Substitutions in a minibinder against a fungal SGNH esterase

The target is an SGNH hydrolase-type esterase domain-containing protein from Pisolithus orientalis.

Target sequence: MRSAQIFAMQHQQLHVPKVQLLTIWFGANDAAPFPNRQHVPRDQYRENLEHLVNMVRSPTSPYYSPSTRIILITPPPVNSHQRQDRNFDATKSYAEAVNELGTALAIPVADVWAAMWDASGRDERALEKFLHDGLHLNEAGYEVVYNLIMKIIEEKYPEIHYDRLETVFPPYWANVEVE

Starting minibinder: MRELLEKALEVAFLAASEISADSDDDDDDIIFTLSDGDSDDDDREIDVTVITAKGVKTFTVRE

Structure prediction before any mutation:
């Protein structure tokens, strides 16, 4: 029902807004080791991301949006010392899959995994400066994400008017309206 | 998972259209983020965050 509704709007040119940027950020749960029900095998994870990109870029897709720019975002590193249900090496491998896909599709990748790992001094326990429970980002973690995305926009998509993005990916000191 | 990703994209475009329909402006600054939901449980969730000149809205999609 909804897919047909969106398709009809796009083809009849009824009030359909132009999307400037799509950021895609998956992997933290996909990489959770079996038997976690959220686990997705690495090859399938890569295929799922490629499918999502193709849904936006393929002229035969009901979601075709050729002017929409795309950024892929790697899953952050996990702190296995705080969470027994995650695996540091597994998440690293899934972040690598995103980098490989970005290269294959010529899509910029915001490598949050590498940036946080380097900023932690490459010490898994030190990831607590970016993760409040070993998996979910705190405000400092979101600042890393924001800075990476802004750098890509400035280098690859300078035509995007990004002065409103500060209210979306807030640095530690900013207020954000949500919902 | 593939079906959930399709739903999330559908929600993103529909939500952006509904937000823009409440405005006489030409809103060219629409940005989506599709990301994992905030849940540790077994059920998979996707957050759809839609950013416009009027603000930020987040929708949660689940199977």
């Amino acid at each position: 029902m909804r897919s047909a509704q969106i398709f009809a709007m796009q083809h009849q040119q009824l009030h359909v807004p132009k999307v400037q940027l799509l950021t895609i950020w998956f992997g933290a749960n996909d990489a959770a080791p079996f038997p976690n029900r959220q686990h997705v095998p690495r090859d399938q994870y890569r295929e799922n991301l490629e499918h999502l990109v193709n849904m936006v870029r393929s002229p035969t897709s009901p979601y075709y949006s050729p002017s929409t720019r795309i950024i892929l975002i790697t899953p952050p590193p996990v702190n296995s010392h705080q969470r027994q249900d995650r695996n540091f090496d597994a998440t690293k491998s899934y972040a690598e899959a995103v980098n490989e896909l970005g290269t294959a599709l010529a899509i910029p990748v915001a490598d949050v995994w590498a940036a946080m790992w380097d900023a932690s001094g490459r010490d898994e326990r030190a990831l607590e400066k970016f993760l409040h429970d070993g998996l979910h980002l705190n405000e400092a973690g979101y600042e890393v994400v924001y800075n990476l995305i802004m750098k890509i926009i400035e280098e690859k998509y300078p035509e995007i008017h990004y002065d409103r993005l500060e209210t979306v990916f807030p640095p530690y000191w900013a207020n954000v309206e949500v919902e | 998972m593939r079906e959930l990703l399709e739903k999330a994209l559908e929600v993103a475009f529909l939500a952006a259209s509904e937000i823009s329909a409440d405005s006489d402006d030409d809103d060219d600054d629409i940005i989506f983020t599709l990301s994992d939901g905030d849940s540790d449980d077994d059920d998979r969730e996707i957050d759809v965050t839609v950013i416009t000149a009027k603000g930020v809205k987040t929708f949660t999609v689940r199977e």

All structures and binding effects here are computed predictions, and none should be taken as an experimental measurement.

The first step, I30F/D36P, was predicted to destabilize the complex severely. In the starting binder, loop residue I30 had rested against the target's P17 and V19 and shared backbone hydrogen bonding with Q20, while strand residue D36 had touched the target's N29. The variant could not be placed reliably on the target. Proline lacks an amide hydrogen and often disrupts strands, but either substitution could have been responsible.

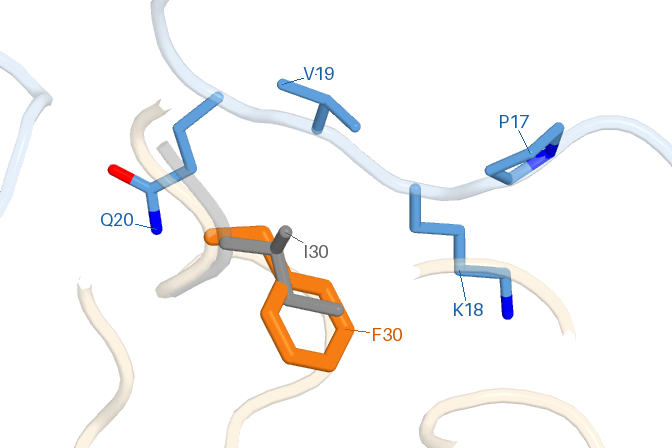
I30F near target P17, K18, V19 and Q20, with the old side chain in gray, the new one in orange and target residues in blue. These views use one predicted model apiece and draw its polar contacts as dashes; the description keeps to bonds found in a majority of the models.

L9F/I46N was expected to reduce affinity sharply. L9, on the binder's helix, had nestled among target L52, M55, V56 and Y63, and I46, on its second strand, had leaned on target F26. No dependable binding geometry emerged. Phenylalanine may have crowded the first site, or polar asparagine may have suited the second poorly.

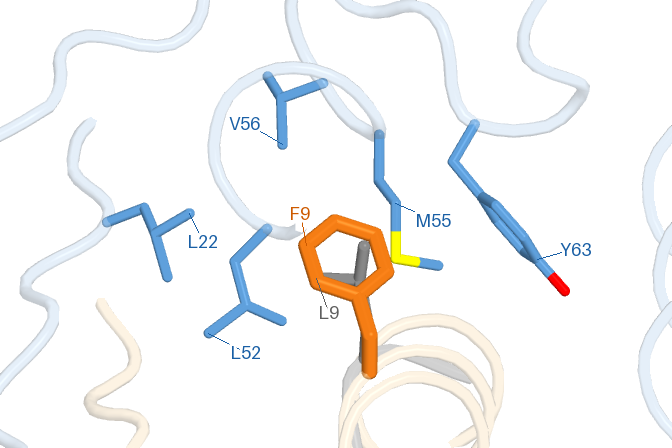
L9F with target L22, L52, M55, V56 and Y63.

On its own, L9K was predicted to destabilize the complex. The lysine still reached target L52, M55 and Y63 and added a hydrogen bond to H51, but it lost V56. Nearby helix contacts loosened too, including binder F13 against target V19. A hydrogen bond was probably poor compensation for putting a charge in a greasy patch.

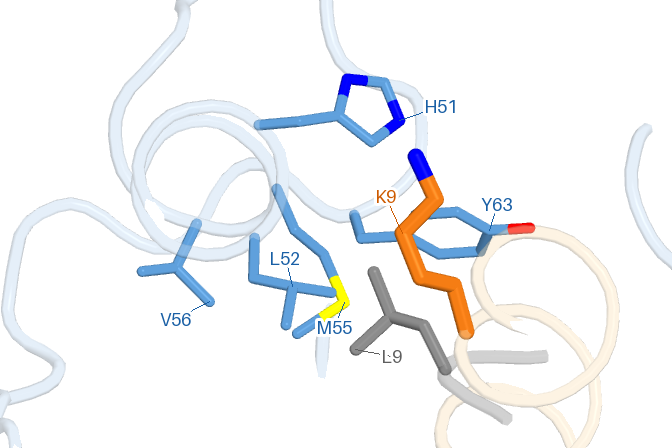
L9K with target H51, L52, M55, V56 and Y63.

With E10W, affinity was expected to fall. The glutamate on the binder's helix had touched target R2, I6 and Y63 and hydrogen-bonded to the backbone of S3. Tryptophan kept Y63 and found A4 but gave up the rest, and binder L14 lost target I6. An acid may fit better than a bulky ring beside the target's positively charged R2.

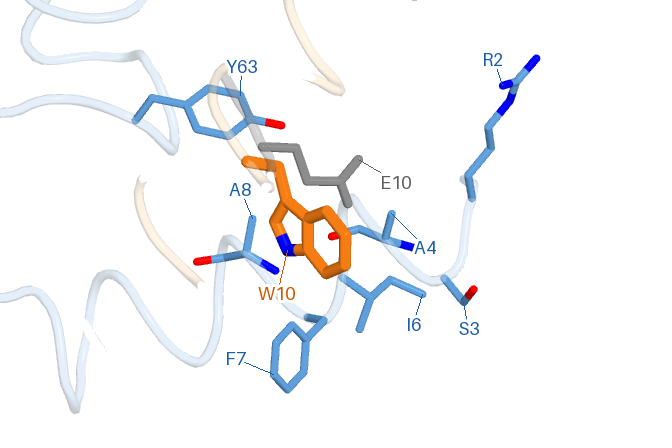
E10W with target R2, S3, A4, I6 and Y63.

The next step, E10R/D36P, brought a large predicted destabilization. The model gave no trustworthy arrangement of the two chains. Arginine reversed the binder's charge near target R2, and proline again replaced the strand residue beside target N29. Both variants containing D36P behaved this way, which made the proline a suspect, though it was never tried alone.

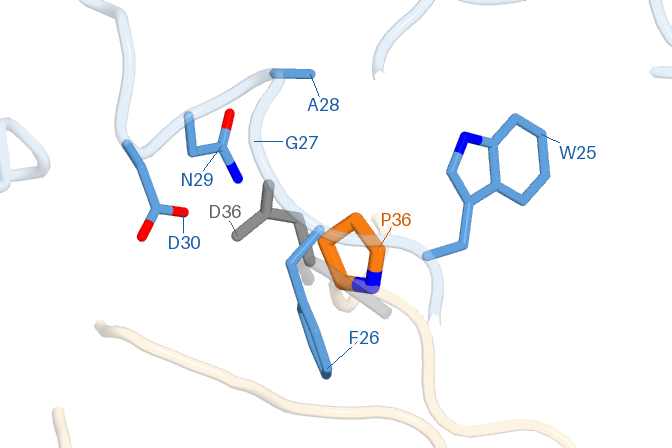
D36P with target residues W25 through D30.

L34A was expected to reduce affinity greatly. This leucine on the binder's first strand had contacted target L22, F26 and L52 while its backbone paired with T23 and W25. Alanine preserved the pairing, but of those hydrophobic partners it reached only F26. The binder also shifted, and its I31 lost target L165. The leucine side chain appeared to be an anchor that backbone hydrogen bonds could not replace.

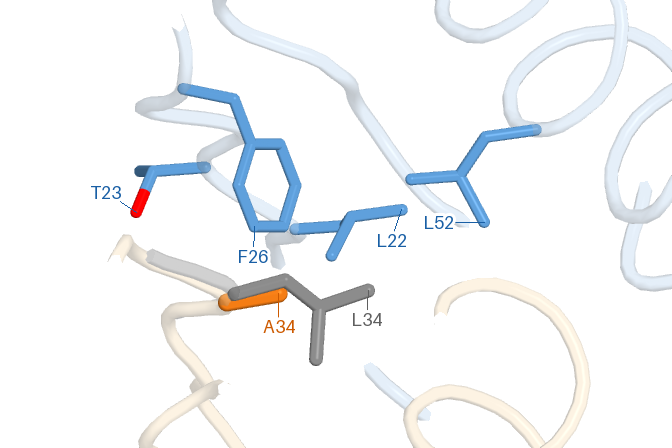
L34A with target L22, T23, F26 and L52.

At the binder's N-terminus, M1Y was predicted to destabilize the complex. Methionine had lain against target F26, whereas tyrosine touched V40 instead, and binder L9 lost target L52. The flexible methionine may have settled against F26 more easily than a rigid ring could.

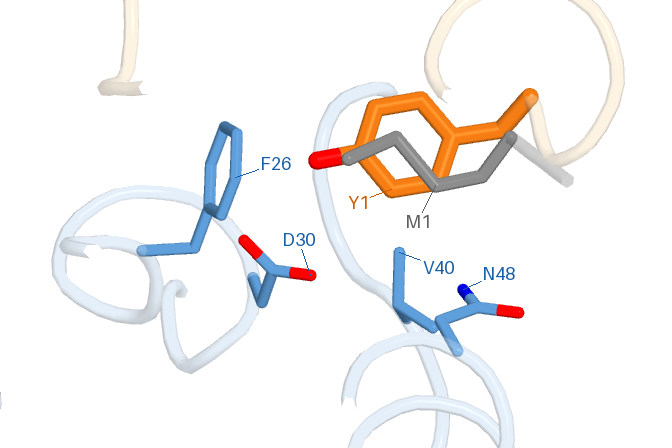
M1Y with target F26, D30, V40 and N48.

R44P lowered the expected affinity. The binder's loop arginine had formed a salt bridge with target D30 and a hydrogen bond to the backbone of Q38. Proline could make neither and only grazed R37 and Q38. Binder D36 gained hydrogen bonds to the target backbone at A28 and N29, apparently too little to make up the loss.

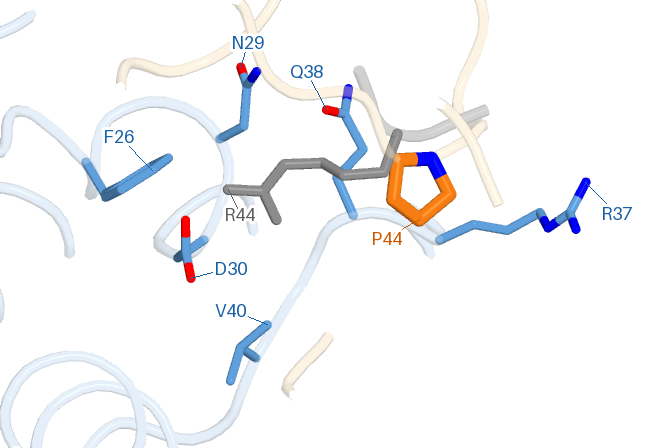
R44P with target D30, R37, Q38 and neighboring residues.

F32L was predicted to stabilize the complex, and it became the incumbent. Like the phenylalanine, the leucine on the binder's first strand touched target V19 and paired through its backbone with L21 and T23. The only added contact lay elsewhere, between binder M1 and target V40. A smaller hydrophobic side chain may have fitted more comfortably, but the contacts did not really explain the gain.

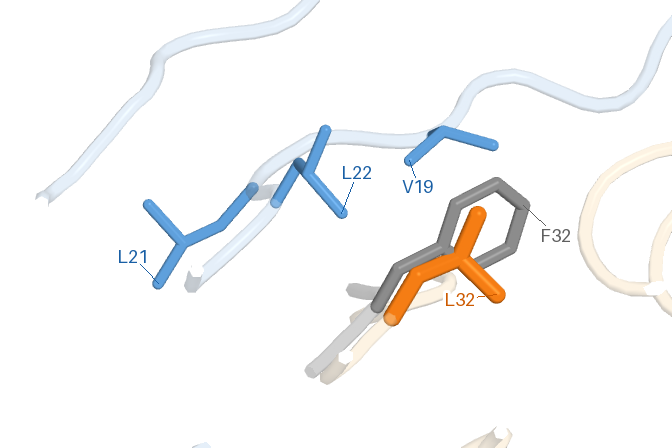
F32L with target V19, L21 and L22.

Added to the F32L incumbent, L5A/I30Y was expected to reduce affinity substantially. Shortening L5 on the binder's helix traded target F26 and N48 for L52. Tyrosine at binder position 30 kept target P17 and V19, but its backbone partners moved from K18 and Q20 to Q20 and L21. Binder F13 also lost target Y63. Either the uncovered F26 or the altered backbone pairing could have been costly.

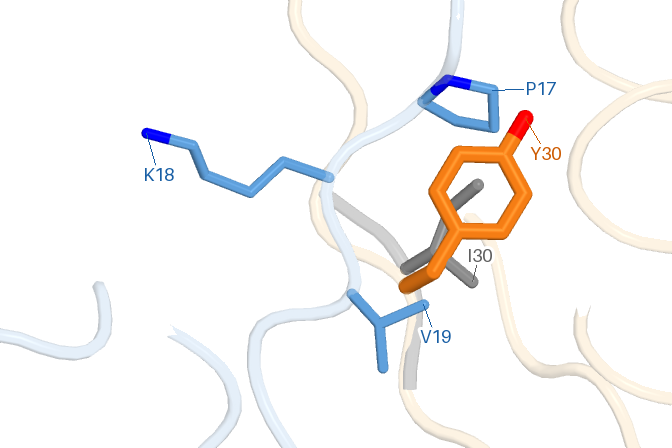
I30Y with target P17, K18 and V19.

D41Y left the expected affinity essentially unchanged, and the incumbent stayed. This binder loop residue hydrogen-bonded to target Q38 through its backbone both before and after, which probably explained why the side chain mattered so little.

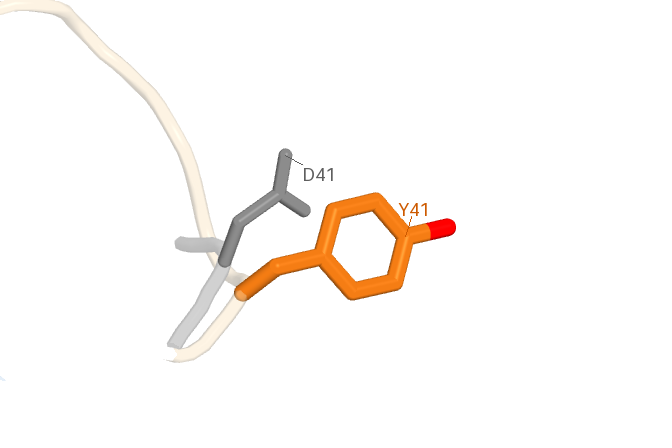
D41Y, with no target residue close enough to be drawn.

For D36Y, the prediction was a strongly destabilized complex. The binder's aspartate had touched target N29 and sat near the like-charged D30, and tyrosine replaced that repulsion with a hydrogen bond to D30 while also reaching F26. However, binder M1 lost target F26 and V40, and binder R44 lost its salt bridge with D30. The ring seemed to displace interactions worth more than those it made.

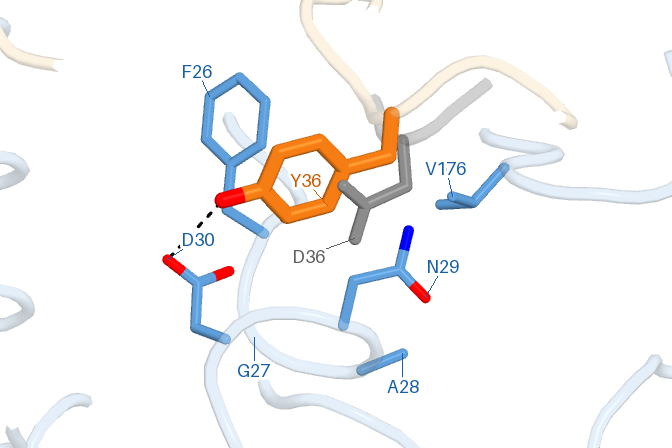
D36Y with target F26, N29, D30 and neighboring residues.

S39N/V56T was predicted to leave the stability of the complex about the same and was not kept. Binder loop residue 39 went from brushing target N29 and Q38 to brushing only Q38. On the binder's third strand, residue 56 swapped a faint contact with target V168 for one with V176. Such marginal positions probably had little to gain or lose.

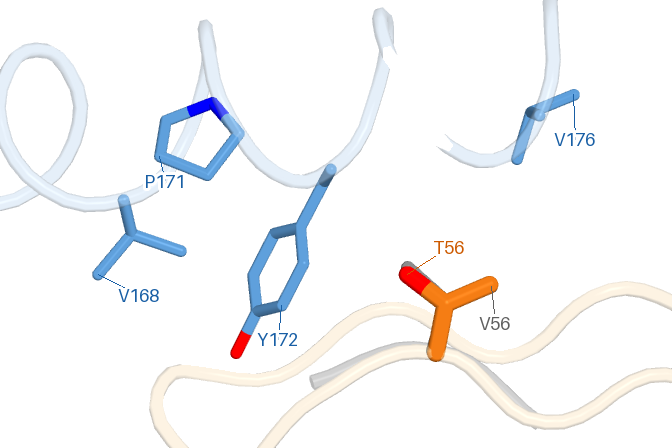
V56T with target V168, P171, Y172 and V176.

L14E made no appreciable difference to the expected affinity, so the incumbent remained. The leucine on the binder's helix had touched target A4, while glutamate found no lasting partner. Binder M1 also lost target V40 and binder I51 lost target F169, suggesting that these contacts were dispensable.

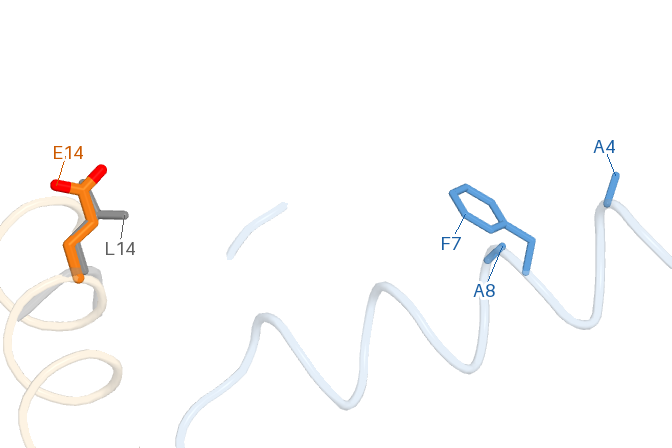
L14E with target A4, F7 and A8.

L5Q/S35Q was expected to enhance affinity and became the incumbent. On the binder's helix, Q5 kept target F26 and exchanged N48 for L52. On the first strand, Q35 lay against target W25, which serine had only skimmed. Glutamine's methylene groups can cover a hydrophobic surface while its amide stays near water, which may have helped at either site. The gain came although binder L9 lost target Y63 and binder D29 and T33 lost hydrogen bonds to target Q20 and T23. Neither substitution was tried alone, so the credit belonged to the pair.

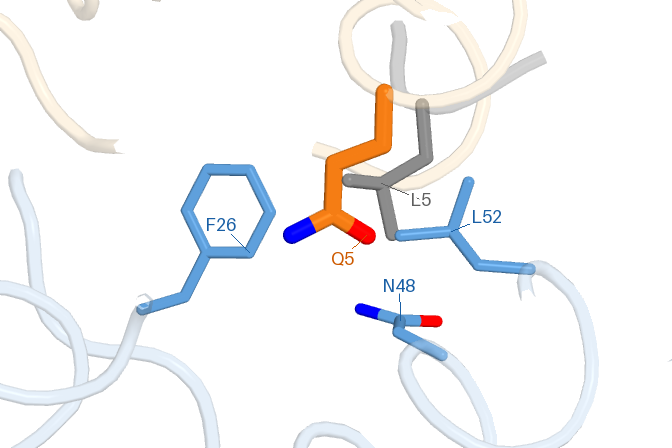
L5Q with target F26, N48 and L52.

The best design overall carried L5Q/F32L/S35Q. It had a confidently modelled interface and was predicted to form a far more stable complex than the starting binder.

Final minibinder: MRELQEKALEVAFLAASEISADSDDDDDDIILTLQDGDSDDDDREIDVTVITAKGVKTFTVRE

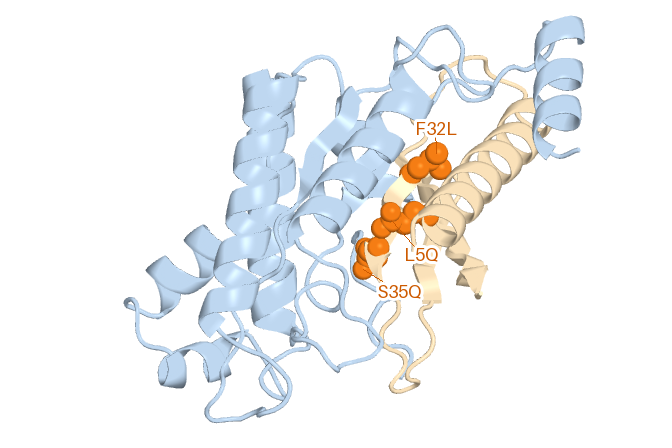
The final complex, with the target in pale blue, the binder in pale orange and the side chains that differ from the start as orange spheres.

For this target, the predictions favored a binder whose residues 30 to 34 paired backbone to backbone with the target stretch from Q20 to W25, supported by aliphatic side chains. Leucine was preferred to alanine at binder position 34 and to phenylalanine at 32. On the binder's helix, they favored leucine at 9 against target L52, M55 and V56, and glutamate over tryptophan at 10. Target F26 was well served by methionine at binder position 1, and glutamines at 5 and 35 worked together beside target F26 and W25. Arginine at binder position 44 supplied a favored salt bridge to target D30.

The predictions argued against lysine at binder position 9, proline at 44 and tyrosine at 1 or 36, even though such changes brought new contacts. Proline at 36 and aromatic rings at 9 or 30 also looked risky, but appeared only in paired substitutions. Binder positions 14, 39, 41 and 56 tolerated the changes tried without any predicted benefit.